# Designing a helical minibinder against RelE

How can a small protein cover a greasy patch that is ringed with charge? The target is the addiction module toxin RelE from Spirochaetaceae, possibly a single domain of it. Its site sets valine, proline and phenylalanine beside lysine and arginine, so a binder must bury nonpolar surface while accommodating long, positively charged side chains.

Target sequence: MTIIKRKTVEEYISLYPAAEPGLRVWLKVNQRSIFHNIMELKKAYPFADNLKGSDYICINLKGNDFRLIVRYTWGKTVFVIDFLPHAEYTKKYC

Starting design: SSSLEFAVLFVRLYQKFENIVEMIKKGESDKKLKEYVEKASKKYPEYADDFEIVKKKAKKVKEGKSIYKVAYDAMEELYDKVEELLENQ

A model of the two together, with the target as the first chain:
Amino acid sequence: MTIIKRKTVEEYISLYPAAEPGLRVWLKVNQRSIFHNIMELKKAYPFADNLKGSDYICINLKGNDFRLIVRYTWGKTVFVIDFLPHAEYTKKYC
Amino acid sequence: SSSLEFAVLFVRLYQKFENIVEMIKKGESDKKLKEYVEKASKKYPEYADDFEIVKKKAKKVKEGKSIYKVAYDAMEELYDKVEELLENQ
């Protein structure tokens, strides 16, 4: 995948150092691999799911501690939208 | 495809490393940790030694600085191993 706003992930790592390994795994996977639909993504990230009423995908990182919010253009690109702890995710998106 | 195979194997193996680190950080019993590592090793026998190394390193540093460095270093080593394994298929 081509990753848009990739530099923003470095800002998230600075804010949440505990999330660094999971975020870097996600970066390496999307740099190396192409996902053609959500079913392929779910094979690697089983708890990835659509946010209701949006094109956004929510990916759980570091168990349930963090949420990565992204938008896939399947087979092409992925946009980094947001990254936040579970409690803040619940307030903003639920 | 090899792209999807890489993604699935790499992420799933990393999740096992991360869970081992988290169990040690949370102070899970040695019995539960051993059972988890044994289950992971049965599912991914080619990586059984890697799971044991992560467990040993994480136990050594759990009360020190960031235990997440153990998971990060294992992730960096894992990338090359997965690439090599899939190239030999």

The 89-residue binder meets the site mainly through helices 1 and 4. Each variant is built on the best design so far, called the current lead, and compared with it. All structures and outcomes are computed, and none has been confirmed by experiment.

## 1. Ser3Phe, Tyr14Leu and Tyr68Val

Q: What happens when the binder takes Ser3Phe in its opening loop, Tyr14Leu in helix 1 and Tyr68Val in helix 4?

A: The combination is predicted to be strongly deleterious. In the starting design, Ser3 hydrogen-bonds to the target's Ser33 and Ile34, Tyr14 lies against its Pro21, Gly22 and Val25, and Tyr68 hydrogen-bonds to its Lys62. The variant has no reliable placement on the target, and the blame cannot be divided among the substitutions.

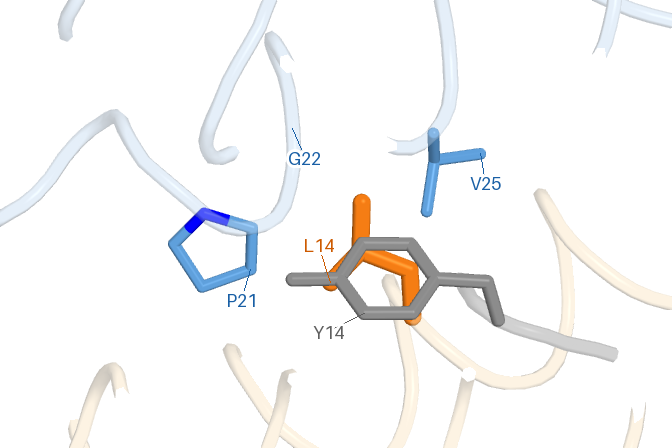
Tyr14Leu beside target Pro21, Gly22 and Val25, with the old side chain gray, the new one orange and target residues blue. The close-ups each come from a single predicted structure, whose polar contacts are dashed; the description keeps to bonds found in a majority of the models.

## 2. Glu22Asn

Q: Does removing a charge from helix 1 with Glu22Asn matter?

A: It is predicted to be neutral. Binder Glu22 forms a salt bridge with target Lys62, whereas asparagine makes no lasting contact, and binder Glu18 also leaves that lysine. The bridge seems to contribute little, perhaps because water competes for it. The starting design remains the lead.

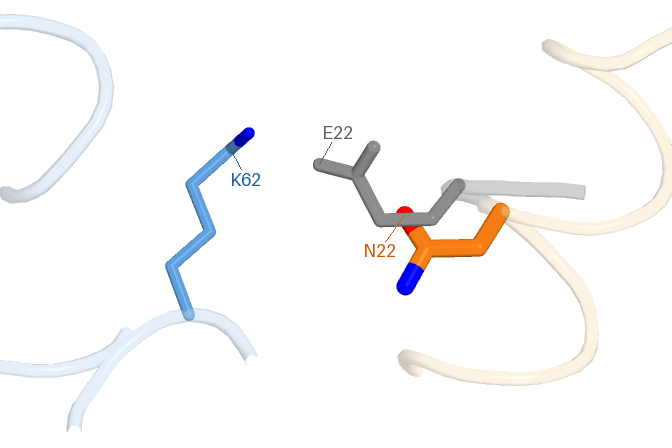
Glu22Asn and target Lys62.

## 3. Phe10Tyr, Met75Ser and Tyr79Phe

Q: How does Phe10Tyr in helix 1 fare with Met75Ser and Tyr79Phe in helix 4?

A: Predicted affinity is higher, and all three substitutions are carried forward. Tyr10 keeps phenylalanine's contacts with target Val25, Lys28 and Val29. Ser75 gives up methionine's packing on Val25 and Lys28, only grazing the valine, while Phe79 extends from Lys28 to Arg32. Binder Tyr14 gains a hydrogen bond to the backbone of target Gly22, and binder Lys25 no longer sits near the like-charged target Lys62. The helices may settle better, but no single substitution can take the credit.

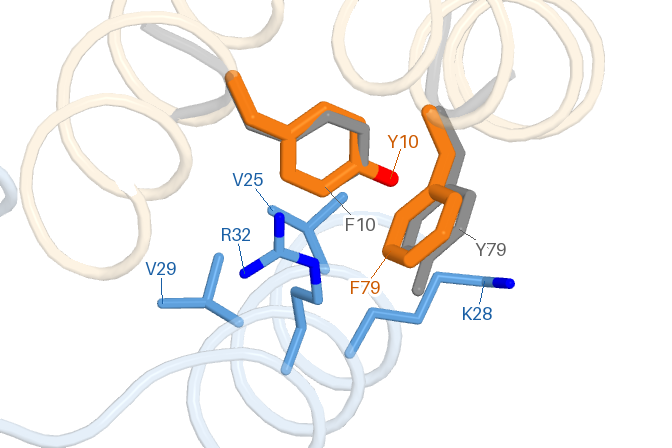
Phe10Tyr and Tyr79Phe with target Val25, Lys28, Val29 and Arg32.

## 4. Tyr14Leu

Q: What does Tyr14Leu do on its own?

A: It is predicted to be deleterious, so the current lead stands. Leucine still reaches target Pro21 and Val25 but loses both the packing and the hydrogen bond at Gly22. Binder Tyr10 and Val11 also come away from target Val29. Glycine leaves the target's backbone exposed, and a flat ring probably covers it better than a branched chain does.

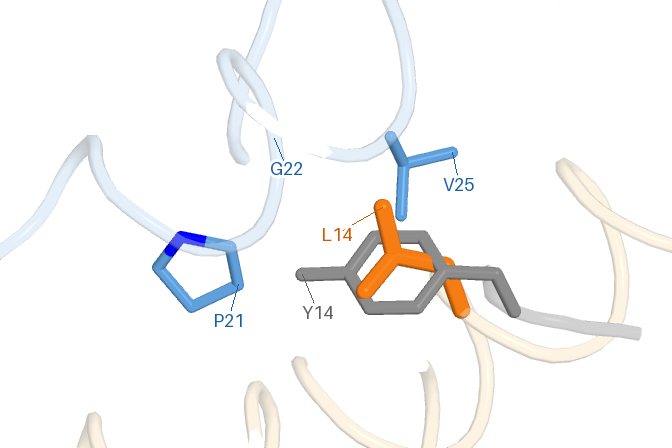
Tyr14Leu with target Pro21, Gly22 and Val25.

## 5. Val8Thr, Tyr14Phe and Gln15Asn

Q: What follows from Val8Thr, Tyr14Phe and Gln15Asn, all in helix 1?

A: Predicted affinity is essentially unchanged, and the variant is not adopted. Thr8 only brushes target Lys43, where valine packs, and Asn15 loses glutamine's faint contact with target Ala44. Phe14 cannot form the hydrogen bond but still covers target Pro21, Gly22 and Val25. Set beside the leucine result, this suggests that the ring matters more than the hydroxyl.

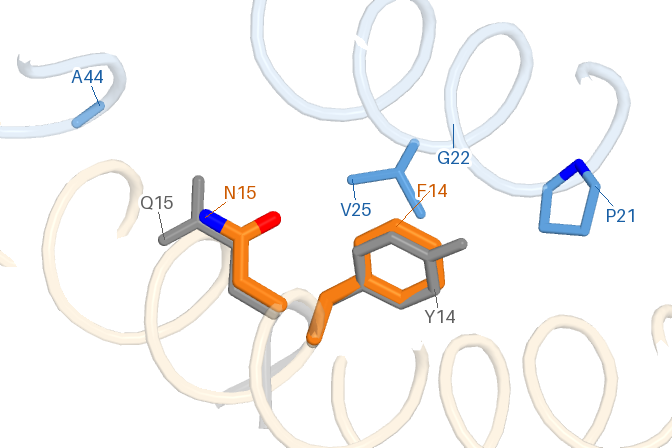
Tyr14Phe and Gln15Asn with target Pro21, Gly22, Val25 and Ala44.

## 6. Ser3His, Leu4Met and Glu18Lys

Q: How does the binder respond to Ser3His in the loop plus Leu4Met and Glu18Lys in helix 1?

A: Predicted affinity is far lower, and no dependable complex emerges. In the lead, Ser3 bonds to target Ser33 and Ile34, Leu4 rests on target Phe35 and Glu40, and Glu18 lies along target Lys62. Histidine could crowd the loop, and the new lysine could repel Lys62, but neither idea is tested separately.

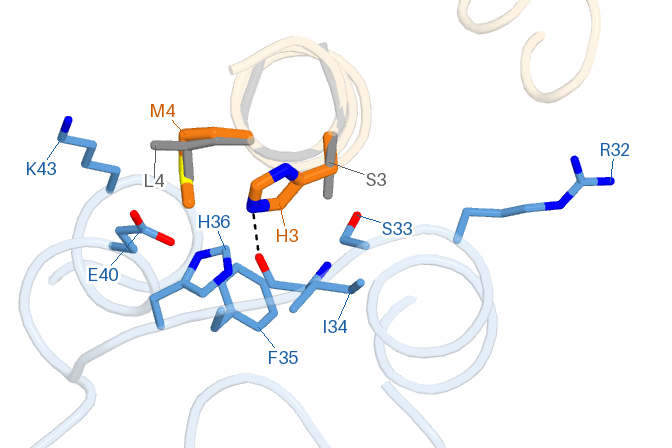
Ser3His and Leu4Met near target Ser33, Ile34, Phe35 and Glu40.

## 7. Phe6Tyr, Val11Tyr and Glu22Asp

Q: What is the effect of Phe6Tyr, Val11Tyr and Glu22Asp along helix 1?

A: The set is predicted to be highly deleterious. Tyr6 loses phenylalanine's contact with target Arg32, and Asp22 loses the bridge to target Lys62. Tyr11 keeps target Ala44 and Tyr45 but trades Val29 for Val25. Binder Ser3 and Ala7 also lose contacts along target Ser33 to Phe35, so a bulky ring at position 11 may be levering the start of the helix away.

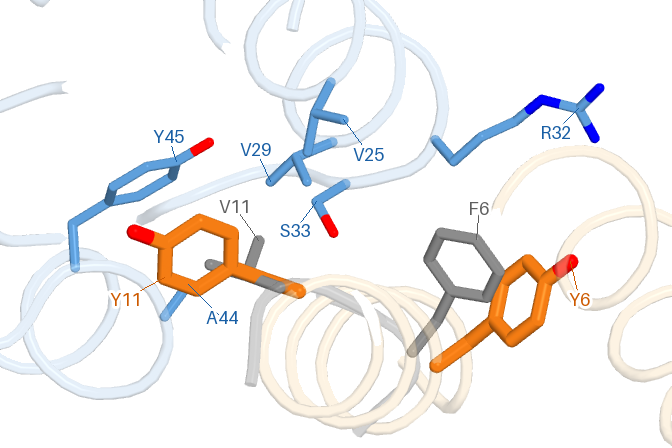
Val11Tyr and Phe6Tyr with target Val25, Val29, Arg32, Ala44 and Tyr45.

## 8. Leu4Trp, Glu22Val and Glu83Asn

Q: What comes of Leu4Trp and Glu22Val in helix 1 with Glu83Asn in helix 4?

A: Predicted affinity is much lower. Trp4 adds target Lys43 to leucine's contacts with Phe35 and Glu40. Val22 loses the bridge to target Lys62, and Asn83 replaces a salt bridge to target Arg32 with a hydrogen bond. Binder Tyr68 leaves target Ala18 and Pro21, hinting that the binder shifts, though the cause is unresolved.

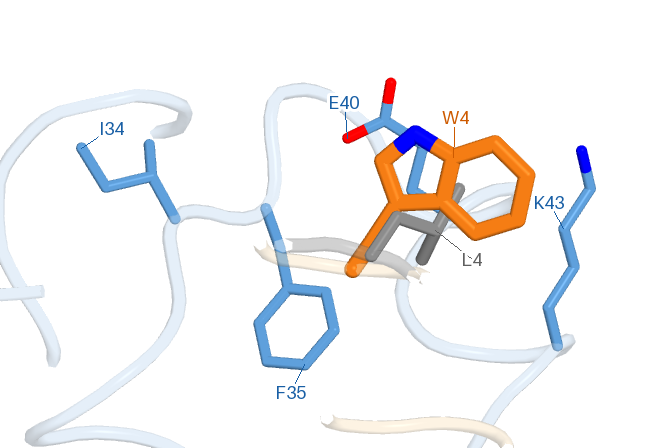
Leu4Trp with target Ile34, Phe35, Glu40 and Lys43.

## 9. Val11Trp, Tyr14Ile and Glu76Arg

Q: How do Val11Trp and Tyr14Ile in helix 1 combine with Glu76Arg in helix 4?

A: They are predicted to be severely deleterious, leaving the binder's position uncertain. Tryptophan may not fit where Val11 sits among target Val29, Ala44 and Tyr45. Isoleucine removes the ring over target Gly22, and arginine puts a positive charge where Glu76 pairs with target Lys28. Any of these could contribute.

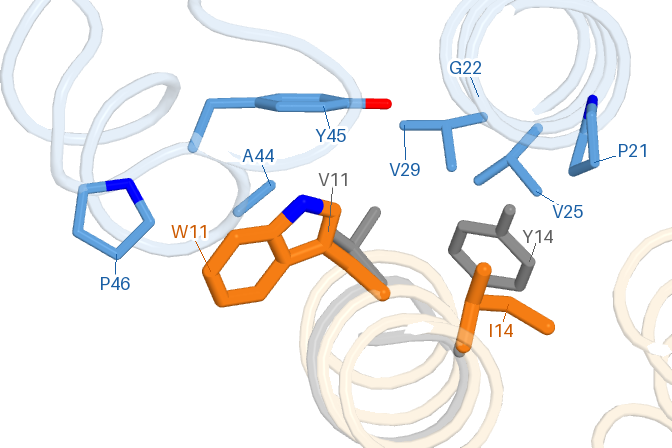
Val11Trp and Tyr14Ile near target Pro21, Gly22, Val25, Val29, Ala44 and Tyr45.

## 10. Leu4Phe, Tyr14Arg and Glu83Phe

Q: What about Leu4Phe and Tyr14Arg in helix 1 with Glu83Phe in helix 4?

A: Predicted affinity is far lower, with no trustworthy arrangement of the two chains. The variant enlarges the residue facing target Phe35 and removes the acid paired with target Arg32. It also brings a charge to the nonpolar patch at target Pro21, Gly22 and Val25, a plausible cost that is not isolated here.

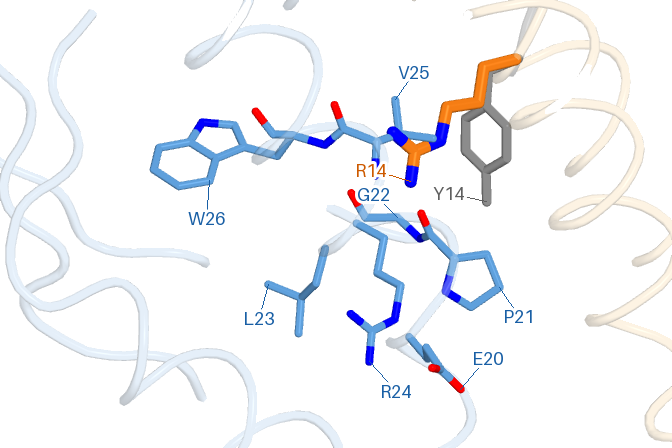
Tyr14Arg, with the variant laid onto the earlier design's pose, near target Pro21, Gly22, Arg24 and Val25.

## 11. Ala71Leu

Q: What does the larger side chain of Ala71Leu do in helix 4?

A: It is predicted to be beneficial, and this variant becomes the current lead. Alanine has no stable contact with the target, while leucine reaches target Pro21, probably burying more of its nonpolar ring. Binder Glu76 now packs along target Lys28 as Tyr10 leaves it, and binder Glu83 stops packing on target Arg32 but keeps its salt bridge.

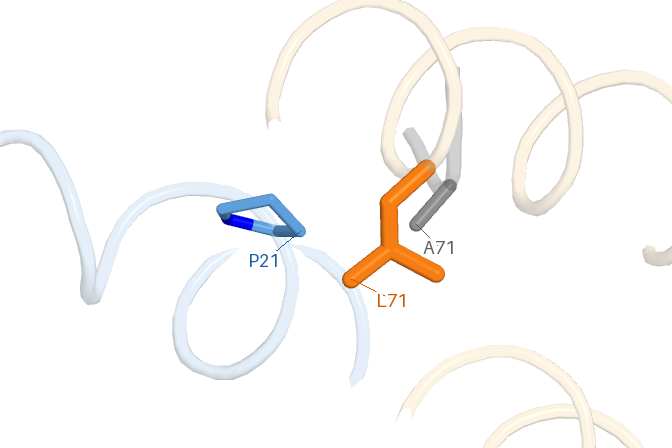
Ala71Leu and target Pro21.

## 12. Tyr10Arg

Q: How does exchanging a ring for a charge with Tyr10Arg play out in helix 1?

A: Predicted affinity is sharply lower. Tyrosine covers target Val25 and Val29, whereas arginine abandons both and lies near target Arg32. Binder Ser3, Phe6 and Ala7 lose contacts too. Lost nonpolar packing and charge repulsion are the likely causes.

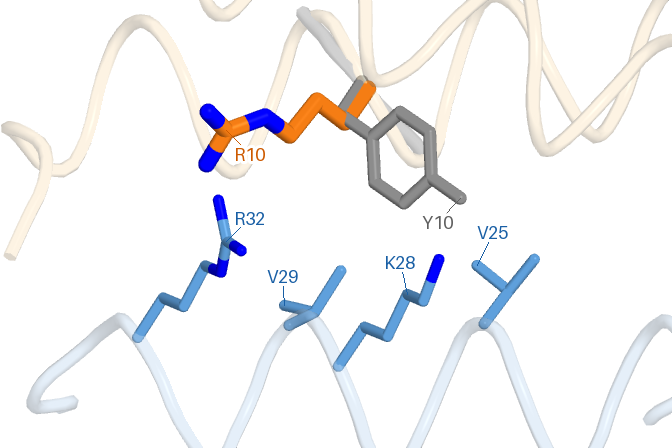
Tyr10Arg with target Val25, Lys28, Val29 and Arg32.

## 13. Glu83Asp

Q: Does shortening an acid in helix 4 with Glu83Asp make a difference?

A: It is predicted to be strongly deleterious. Glutamate bridges to target Arg32, and aspartate bridges to both Arg32 and Lys28. Meanwhile binder Tyr72 leaves target Pro21, and binder Glu76 stops packing on Lys28. Aspartate is less suited to helices and may disturb this one, but the contacts do not readily explain so large a drop.

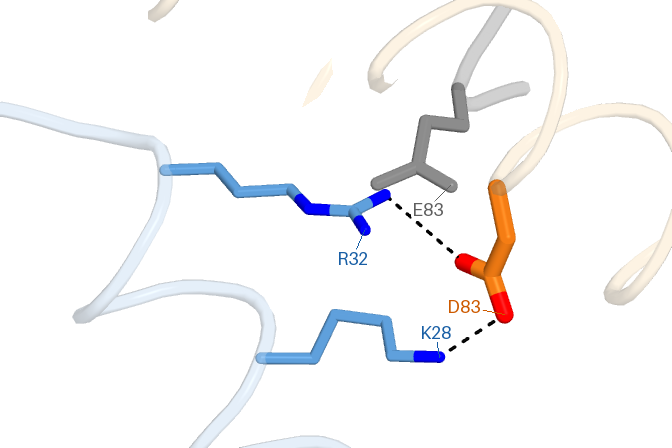
Glu83Asp with target Lys28 and Arg32, the old binder laid onto the new pose.

## 14. Leu71Tyr, Ser75Tyr and Glu83Leu

Q: What results from Leu71Tyr, Ser75Tyr and Glu83Leu, all in helix 4?

A: Predicted affinity is much lower, and the model finds no convincing fit. In the lead, Leu71 meets target Pro21, Ser75 skims target Val25 and Lys28, and Glu83 pairs with target Arg32. Tyrosines a turn apart may overfill the space, although their effects cannot be separated from that of Leu83.

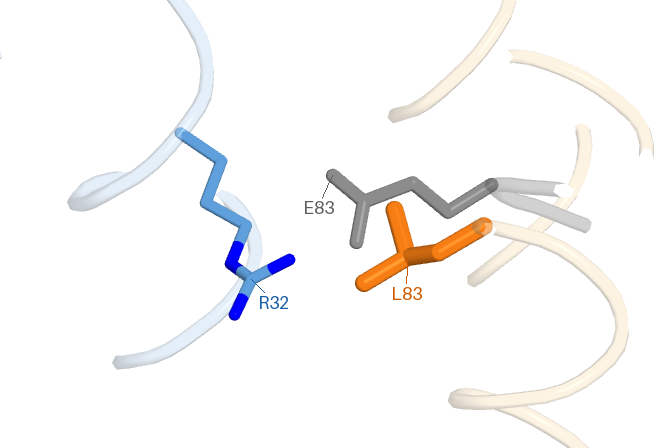
Glu83Leu and target Arg32.

## 15. Gln15Trp

Q: What does a large ring do when Gln15Trp places it in helix 1?

A: The substitution is predicted to be neutral and is not kept. Glutamine only grazes target Ala44, Tyr45 and Pro46. Tryptophan packs against the latter two, but binder Glu18 loses target Lys62. The changes may cancel, or this edge of the site may offer little.

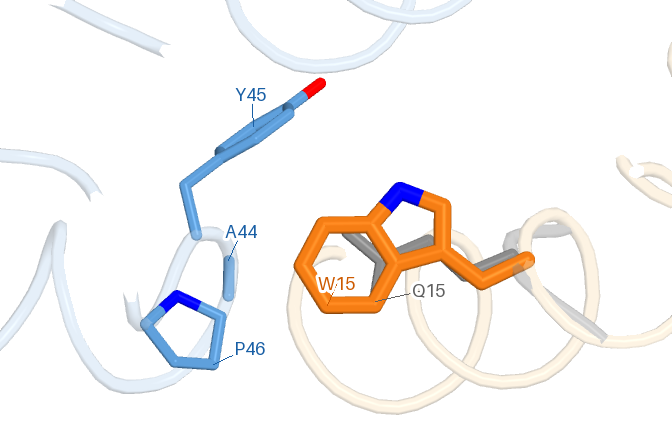
Gln15Trp with target Ala44, Tyr45 and Pro46.

## 16. Glu18Asp, Tyr68Gly and Tyr72Met

Q: How does Glu18Asp in helix 1 fare with Tyr68Gly and Tyr72Met in helix 4?

A: Together they are predicted to be highly deleterious. Asp18 hardly reaches target Lys62, and Gly68 gives up tyrosine's packing on target Ala18 and Lys62. Met72 retains target Pro21 and Arg24 and adds Glu20. Glycine is a reasonable suspect, since it removes a ring and can loosen a helix, but it is not tested alone.

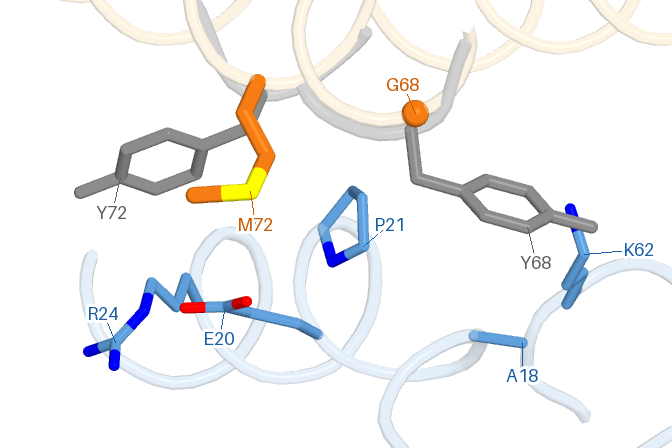
Tyr72Met and Tyr68Gly with target Ala18, Glu20, Pro21, Arg24 and Lys62.

## 17. Phe6Glu, Tyr68Phe and Phe79Trp

Q: What follows from Phe6Glu in helix 1 with Tyr68Phe and Phe79Trp in helix 4?

A: Predicted affinity is far lower. Glu6 loses the ring's contact with target Arg32 and forms no salt bridge in return. Phe68 preserves packing on target Ala18 and Lys62, while Trp79 adds target Val29 to Lys28 and Arg32. Binder Ala7 leaves target Phe35, and binder Glu83 loses its bridge to Arg32. Disruption around that arginine may be responsible.

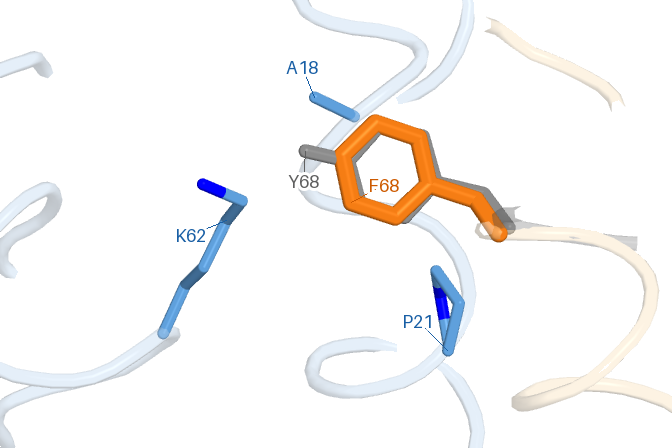
Tyr68Phe with target Ala18, Pro21 and Lys62.

## 18. Glu83Val

Q: What happens when Glu83Val makes this helix 4 position nonpolar?

A: It is predicted to be neutral, so the current lead stays. Valine packs on target Arg32, and binder Glu87, a turn further along, takes over the salt bridge, which may compensate. Binder Glu76 stops packing on target Lys28 here too, so that loss alone is unlikely to explain the aspartate result.

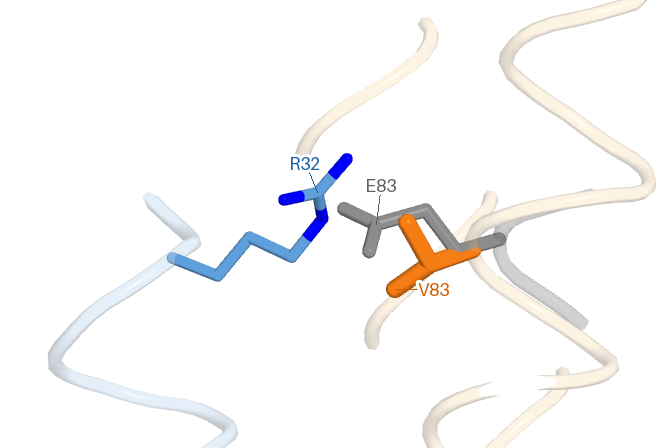
Glu83Val and target Arg32.

## What this target wants

The best design is variant 11, which carries Phe10Tyr, Ala71Leu, Met75Ser and Tyr79Phe. Its modelled interface is confident, and its predicted affinity is far higher than that of the starting design.

Final design: SSSLEFAVLYVRLYQKFENIVEMIKKGESDKKLKEYVEKASKKYPEYADDFEIVKKKAKKVKEGKSIYKVLYDASEELFDKVEELLENQ

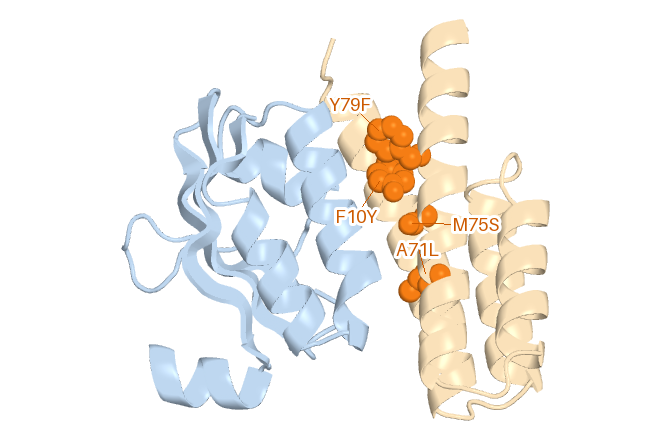
The whole final complex, with the target pale blue, the binder pale orange and the side chains that differ from the start as orange spheres.

The predictions favor a nonpolar core: aromatic rings at binder position 10, over target Val25 and Val29, and at position 14, over target Pro21, Gly22 and Val25, with leucine at 71 against Pro21. Small Ser75 and aromatic Phe79 suit the neighboring surface, though they gain support only as a group with Tyr10. Binder Ser3, Leu4, Phe6, Val11, Tyr68, Tyr72 and Glu76 complete the interface and seem worth keeping, on the weaker evidence of combined substitutions.

The rim appears more forgiving. Binder position 15 accepts tryptophan, 22 accepts asparagine, and 83 accepts valine with another acid nearby. The predictions argue against arginine at 10, leucine at 14 and aspartate at 83, and less directly against large rings at 11. They favor covering the target's nonpolar patch closely over adding salt bridges around it.